Minibinder design against bacterial dihydrofolate reductase

This site on bacterial dihydrofolate reductase poses a problem of mixed chemistry. It is built mostly from loops, with leucines, prolines and a phenylalanine lying among acidic and basic side chains and exposed backbone. A binder has to cover the nonpolar surface without leaving the neighbouring polar groups short of partners. Every structure and binding effect described here comes from computation, and none from experiment.

Target sequence: MEHDIRIIVCIARNNAIGKDNGLLYHLRDDLKRFKALTTGHTVLMGRRTFESLPKGALPDRRNIVLTKQNIQWPRTETYASLQEALEHCGPDEEIFIIGGSSVYREALPLARILYLTEVDDIPESADTFFPSIDMSQWKETEREHRHSDEQNEKSFSFVVLERKDSE

Starting binder sequence: MSEKEKKAKKIIKLFKRVKRILEEVFEDVPDDGDDDNYEDYIILFKFKRELKKLKKEFKDGSMDLDVLKAKLEKLRRKMQRFMMYNND

Predicted starting complex, target first:
């Protein structure tokens, strides 16, 4: 069974996505897009990403956390692997992978849509990177540029990539 | 300009950015008297206290500037994560 797996990620020009389990940039418009895309759907993340969330599970979404630890958090489901988690997801369920780097790496070969926020910057330092995207497999279907302002510290583009049909 | 002075200027800019983010975070929490907001105010006051502590350590020169910058960036990222819960 193929699931509707989608990845949402904010990436710098050097593919950096984070440092110290946190976001690299303050982009209010990206947080609004994240909320708009994921509300009413499923978010799936690794343990470290979940533990970085100051209030635990994100509201109005099914929260799935990947961990081998025997831990239960309120308003979440925990599974030891991505494959085990997917076995508990429905065929029409939209599943948004929200990090971290190891979960992105596992999910990328399975994903159908990538929601990228491409930031016009190379950060001074980062410890977490998104895997290389083979653009021969992806078709860019949307691109919208945004300027920096008081609430968005860098200029960036919202980009949607859809996986090409195999032939 | 010395390397220490360059680091201090970058830290001053980061403090300004973090202060602005803290103001945004406070604006996002409803002040409607609902008990559900209690947890939010606890978290917000922890952010405010940590920022105040880091400002003092910067002014006093009591902390290595690289360590100070790292702590300030960590605080910024916690605030940004908190904003994922807001109701814009």
């Amino acid at each position: 069974m193929e699931h509707d797996i989608r990845i949402i990620v904010c990436i710098a020009r050097n593919n950096a996505i984070g440092k110290d389990n946190g976001l690299l940039y303050h982009l209010r418009d990206d947080l609004k897009r994240f909320k708009a895309l994921t509300t009413g759907h499923t978010v799936l993340m690794g343990r470290r990403t979940f533990e970085s969330l100051p209030k635990g599970a994100l509201p109005d979404r099914r929260n799935i956390v990947l961990t081998k630890q025997n831990i239960q958090w309120p308003r979440t489901e925990t599974y030891a692997s991505l494959q085990e988690a997917l076995e508990h997801c429905g065929p029409d369920e939209e599943i948004f992978i929200i990090g971290g780097s190891s979960v992105y790496r596992e999910a990328l070969p399975l994903a159908r849509i990538l929601y990228l926020t491409e930031v016009d910057d190379i950060p001074e330092s980062a410890d977490t990177f998104f895997p290389s995207i083979d653009m021969s497999q992806w078709k860019e279907t949307e691109r919208e540029h945004r300027h920096s302002d008081e609430q968005n510290e860098k200029s960036f583009s919202f980009v949607v990539l859809e996986r090409k049909d195999s032939e | 300009m010395s390397e220490k002075e360059k680091k201090a200027k970058k830290i001053i800019k980061l403090f300004k950015r973090v202060k602005r983010i803290l103001e945004e975070v406070f604006e996002d929490v409803p002040d409607d008297g609902d008990d559900d907001n209690y947890e939010d105010y606890i978290i917000l006051f922890k952010f405010k206290r940590e920022l105040k502590k880091l400002k003092k350590e910067f002014k006093d020169g009591s902390m290595d500037l690289d360590v100070l910058k790292a702590k300030l960036e960590k605080l910024r990222r916690k605030m940004q994560r908190f904003m994922m819960y807001n109701n814009d």

The 88-residue binder presents mainly its third helix to the target, with support from the other two. Each candidate is built on and compared with the baseline, the best design up to that point. All mutations are in the binder.

Candidate 1. Tyr85Gln underperforms in silico. In the baseline, Tyr85 on helix 3 lies against the target's Pro54, Lys55, Gly56, Leu58 and Pro59, and hydrogen-bonds to the backbone of Lys55 and Gly56. The variant cannot be placed reliably, so its contacts are unknown. Glutamine can form hydrogen bonds, but plausibly lacks the broad face needed to cover this loop.

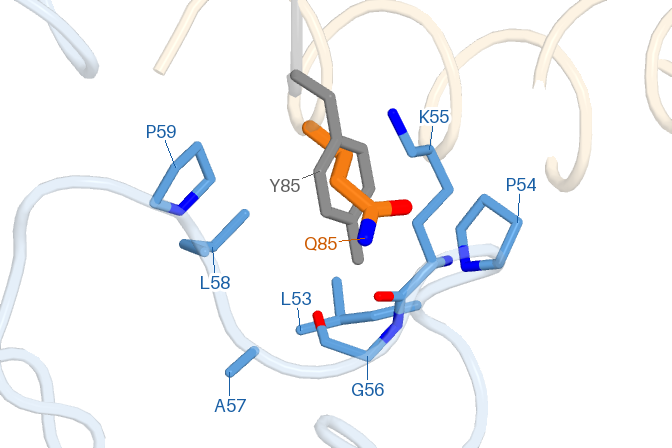
Tyr85Gln overlaid on the baseline pose beside target residues Leu53 to Pro59, with the old side chain gray, the new one orange and the target's residues blue. Each close-up shows one of several predicted models, with close polar atoms joined by dashes; a bond that most other predictions lack is treated as absent in the text.

Candidate 2. Lys78Gln/Tyr85Val is predicted to be damaging. Lys78, also on helix 3, only grazes the target's Pro54, whereas valine at 85 gives up both the ring and the hydroxyl of a well-connected residue. That makes Tyr85Val the likelier cause, but the mutations come together and no dependable pose emerges.

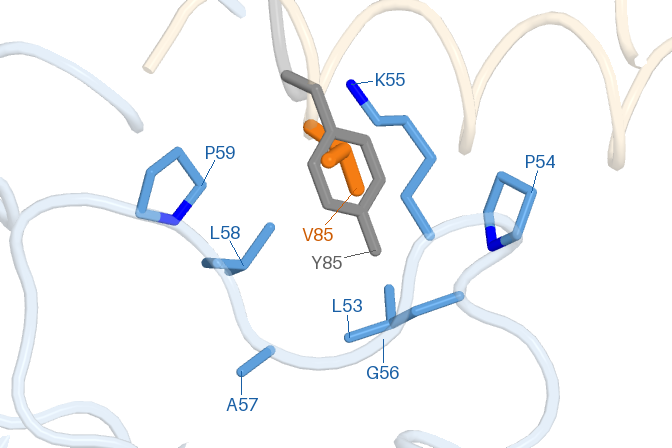
Tyr85Val overlaid on the baseline pose, with target residues Leu53 to Pro59.

Candidate 3. Tyr85Phe also underperforms in silico, and its binding geometry is uncertain. Only the hydroxyl is removed, which suggests that a ring alone is not enough here. The hydroxyl probably anchors the side chain to the target backbone at Lys55 and Gly56.

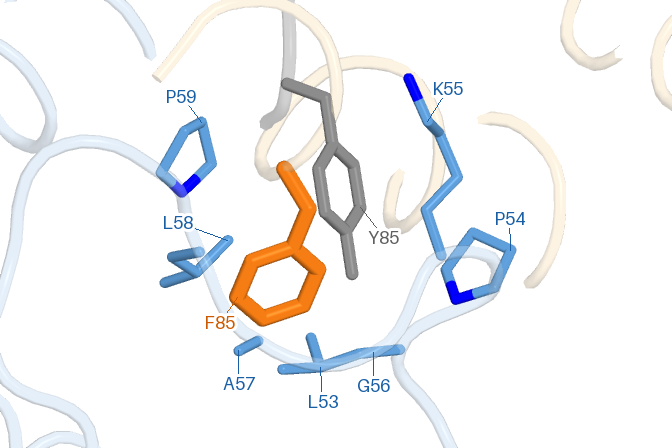
Tyr85Phe overlaid on the baseline pose, with target residues Leu53 to Pro59.

Candidate 4. Lys78Glu/Phe82Tyr is predicted to be damaging. Phe82 on helix 3 rests against the target's Pro54 and Lys55. The pair adds a hydroxyl to that contact and reverses a charge at the edge of the interface. Without a trustworthy model of the complex, neither can be singled out.

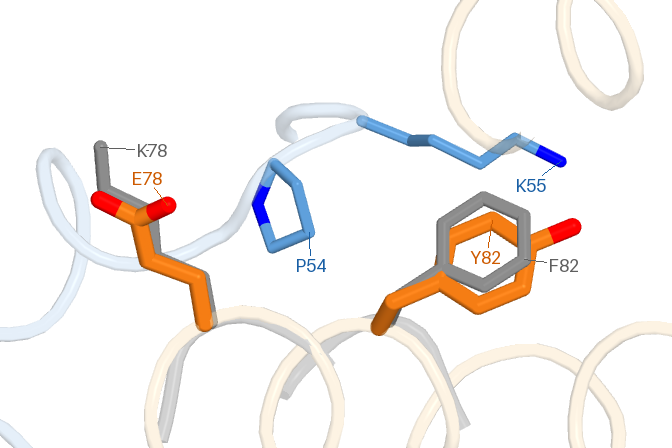
Phe82Tyr and Lys78Glu beside the target's Pro54 and Lys55.

Candidate 5. With Arg20Lys/Ile43Thr, the binder underperforms in silico. Arg20 on helix 1 makes marginal contact with the target's Glu150, and Ile43 on helix 2 leans on the target's Lys55. The smaller, more polar threonine may cover the lysine's aliphatic stem less well, but the pose is unresolved and the effects cannot be separated.

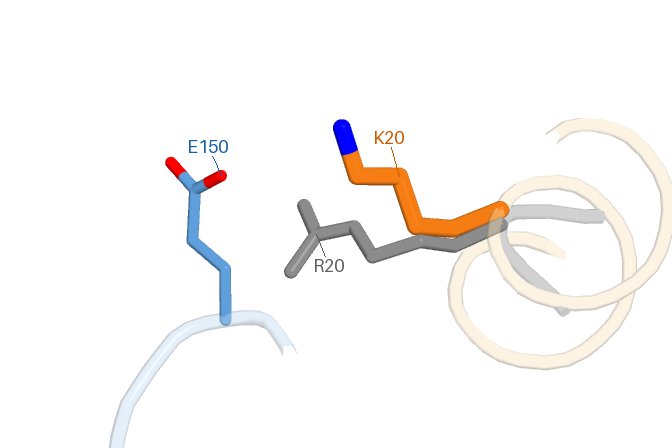
Arg20Lys beside the target's Glu150.

Candidate 6. Gln80Asn outperforms the baseline in silico. Gln80 on helix 3 hydrogen-bonds to the backbone of the target's Tyr25 and packs against His26. Asparagine keeps both contacts and adds packing and a backbone hydrogen bond with the target's Leu23, so the shorter amide appears to fit this loop better. Elsewhere, binder Arg76 gains a salt bridge to the target's Glu153, while Arg81 and Met83 each lose a packing contact. Asn80 is carried forward.

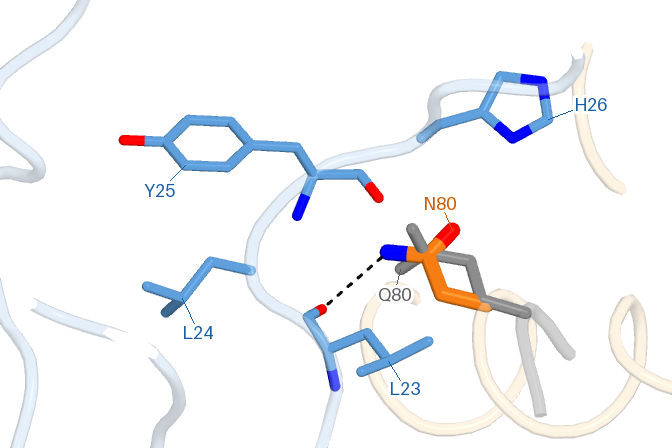
Gln80Asn against the target's Leu23, Leu24, Tyr25 and His26.

Candidate 7. Arg81Leu/Tyr85Gln is predicted to be damaging. Leucine at 81 on helix 3 packs against the target's Gly22, Leu23 and Ser52, but cannot make the arginine's hydrogen bonds to Ser52 and the Asn21 backbone. Gln85 preserves the tyrosine's hydrogen bonds and reaches the target's Leu53, yet leaves Pro54 and Pro59. Either loss could contribute.

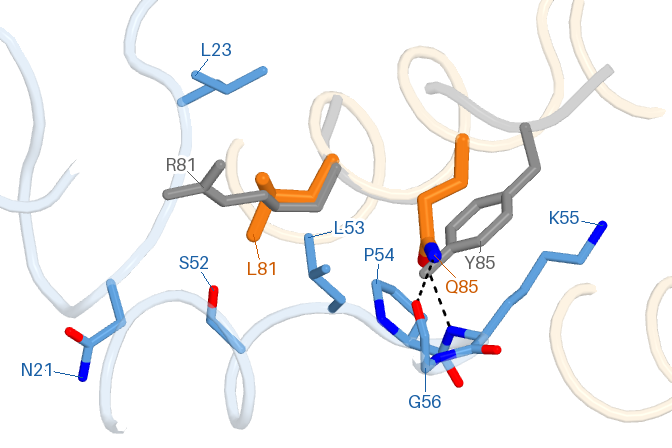
Arg81Leu and Tyr85Gln near the target's Asn21, Leu23 and Ser52 to Gly56.

Candidate 8. Tyr85Gln alone, now on the Asn80 baseline, underperforms by a wide margin in silico. No reliable pose replaces the tyrosine's contacts with the target's Pro54 to Pro59 loop. Since this mutation is so costly by itself, candidate 7 is no evidence that Arg81Leu is harmful.

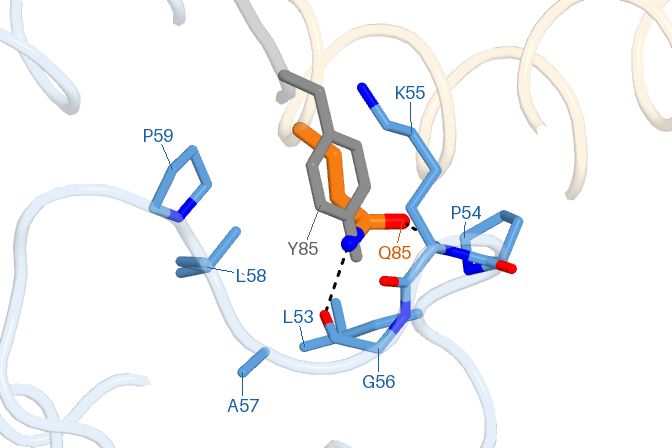
Tyr85Gln beside target residues Leu53 to Pro59.

Candidate 9. Asn87Val is predicted to be strongly advantageous. In the C-terminal tail, Asn87 offers only a hydrogen bond from its backbone to the target's Lys35. Valine retains it and packs against the target's Arg28, Leu31 and Lys32. The likely reason for the gain is that a leucine and the stems of two basic residues form a nonpolar patch suited to a compact hydrophobic side chain. Binder Arg81 also regains contact with the target's Pro54, although Asn80 loses its bond to the Leu23 backbone. Val87 joins the baseline.

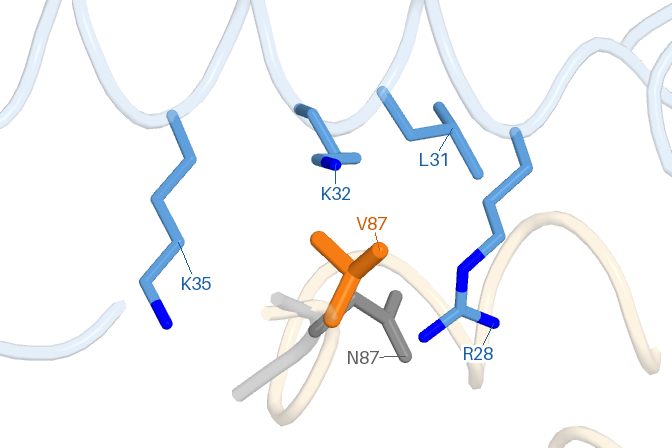
Asn87Val among the target's Arg28, Leu31, Lys32 and Lys35.

Candidate 10. Lys74Arg/Phe82Met is predicted to be tolerated, with no real change. Lys74 on helix 3 has no persistent partner, while arginine forms a salt bridge with the target's Asp20. However, binder Arg17 loses its bridge to the target's Glu153. Methionine covers the target's Pro54 and Lys55 as phenylalanine does, hinting that position 82 needs nonpolar bulk more than a ring. Neither mutation is kept.

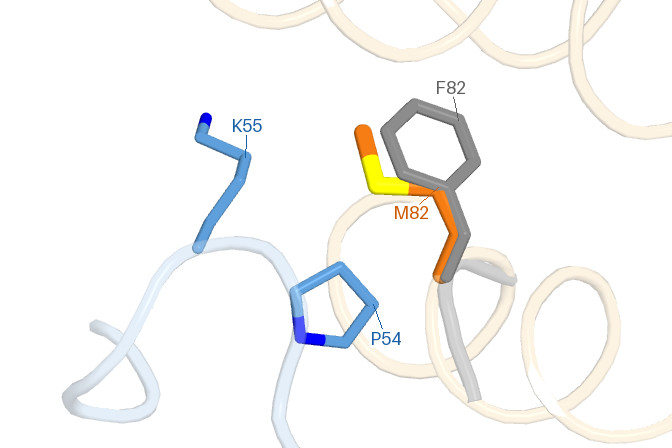
Phe82Met against the target's Pro54 and Lys55.

Candidate 11. Met83Asn underperforms in silico. The methionine on helix 3 spans the target's His26, Arg28 and Leu31, whereas asparagine makes only a hydrogen bond to His26, and binder Asn80 loses its own bond to that histidine. A short polar side chain seems a poor exchange for this much packing.

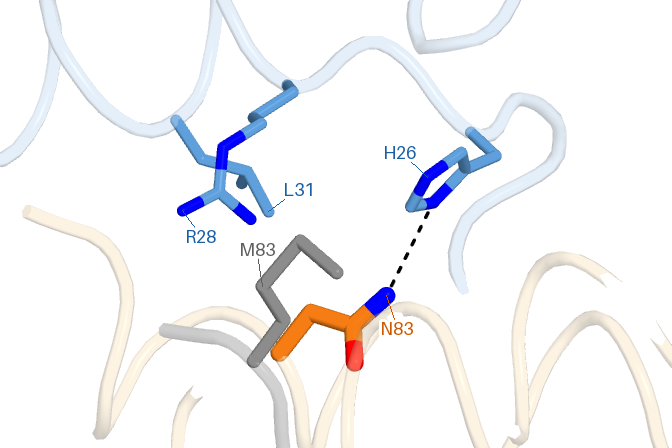
Met83Asn beside the target's His26, Arg28 and Leu31.

Candidate 12. Arg17Gln/Arg81Pro is predicted to be severely damaging. Glutamine removes the charge on helix 1 that pairs with the target's Glu153. Proline removes a side chain that hydrogen-bonds to the target's Asn21 and Ser52 and packs on Leu23 and Pro54, and it may also distort helix 3. The proline is the more obvious suspect, though it is not tested alone and the variant has no credible pose.

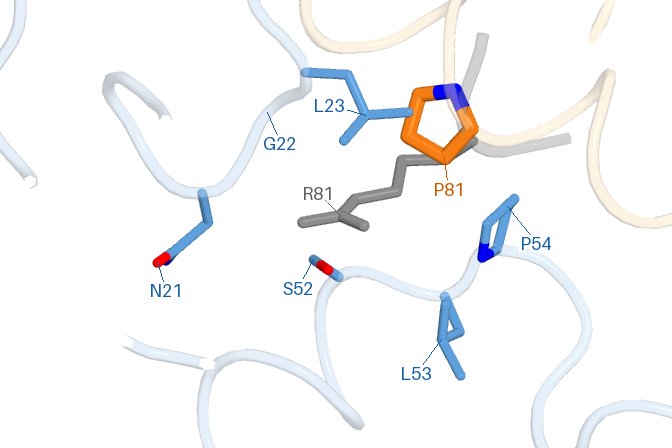
Arg81Pro near the target's Asn21 to Leu23 and Ser52 to Pro54.

Candidate 13. On the baseline carrying Asn80 and Val87, Tyr85Gln underperforms heavily in silico. Glutamine still hydrogen-bonds to the target backbone at Lys55 and Gly56, but packs only on Leu53 and Lys55, abandoning Pro54, Gly56, Leu58 and Pro59. Binder Ile43 also loses contact with the target's Lys55. Together with the phenylalanine result, this suggests that position 85 needs both the ring and a hydrogen-bonding group.

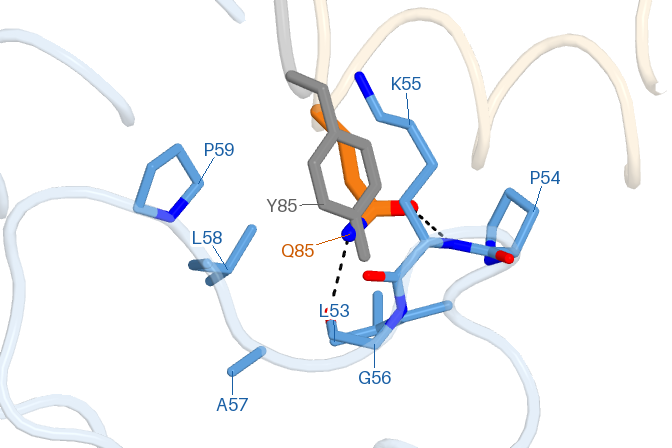
Tyr85Gln against target residues Leu53 to Pro59.

Candidate 14. Arg77Glu is predicted to be tolerated, performing about as well as the baseline. Arg77 on helix 3 forms a salt bridge with the target's Asp20, hydrogen-bonds to the Lys19 backbone and packs on Lys19, Gly22 and Leu23. Glutamate keeps only the Gly22 contact. The contacts do not explain why so much can be lost at so little cost, but the salt bridge appears dispensable. The baseline retains arginine.

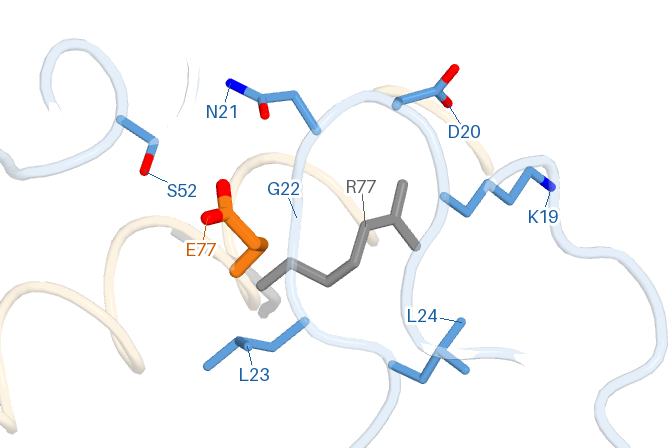
Arg77Glu beside target residues Lys19 to Leu24 and Ser52.

Candidate 15. Arg77Tyr/Asn80Asp outperforms the baseline in silico. Tyrosine gives up the salt bridge to the target's Asp20 and some packing, but keeps the Lys19 backbone hydrogen bond and the Gly22 contact. Aspartate, like asparagine, packs against and hydrogen-bonds to the target's His26, and its charge may strengthen that bond. Nearby, binder Arg76 gains a hydrogen bond to the target's Leu23 backbone and loses its bridge to Glu153. These exchanges do not clearly account for the gain, and neither mutation can take sole credit. Both are kept.

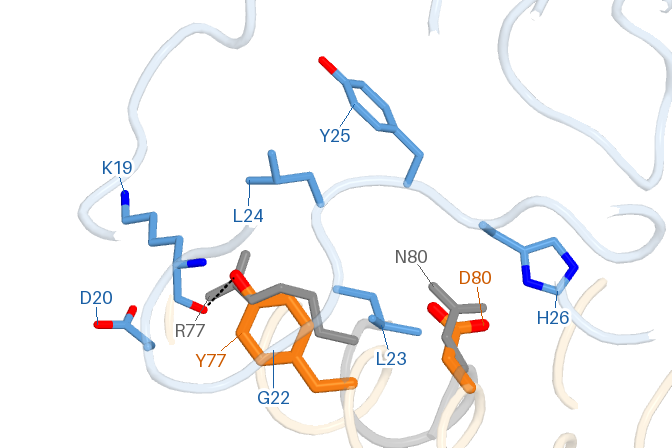
Arg77Tyr and Asn80Asp near the target's Lys19, Asp20 and Gly22 to His26.

The best design is candidate 15, which differs from the start by Arg77Tyr/Gln80Asp/Asn87Val. It far outperforms the starting binder in silico, and its interface is modelled with confidence.

Final binder sequence: MSEKEKKAKKIIKLFKRVKRILEEVFEDVPDDGDDDNYEDYIILFKFKRELKKLKKEFKDGSMDLDVLKAKLEKLRYKMDRFMMYNVD

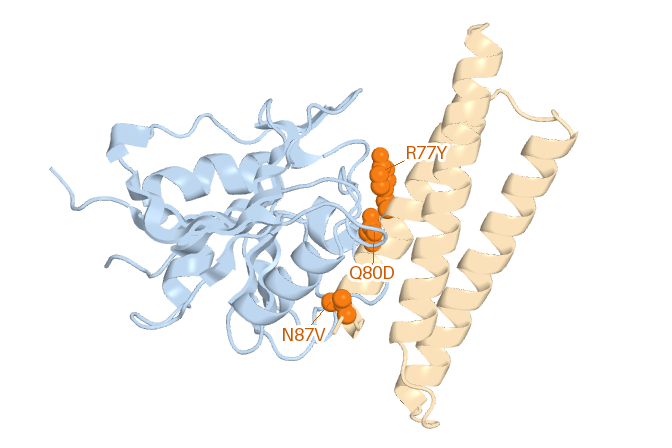
The final complex, with the target pale blue, the binder pale orange and the side chains that differ from the start as orange spheres.

For this target, the predictions favor an interface centred on the end of helix 3 and the tail. Binder position 85 wants tyrosine, to cover the target's Pro54 to Pro59 loop and bond to its backbone. Position 87 wants a compact hydrophobe such as valine against the target's Arg28, Leu31 and Lys32, and position 83 a long nonpolar side chain such as methionine. Phenylalanine or methionine appears to serve at 82. At 80, a short polar residue suits the target's His26: asparagine, or aspartate when paired with Tyr77. Position 77 itself needs no positive charge.

Binder Met84, which packs against the target's Phe34, Leu53 and Leu58, is never varied, and Arg81 and the outer salt bridges of helices 1 and 2 are never varied alone, so keeping them rests mainly on their modelled contacts. The predictions argue against replacing Tyr85, against trading nonpolar packing at 83 or 87 for a short amide and, less certainly, against proline at 81.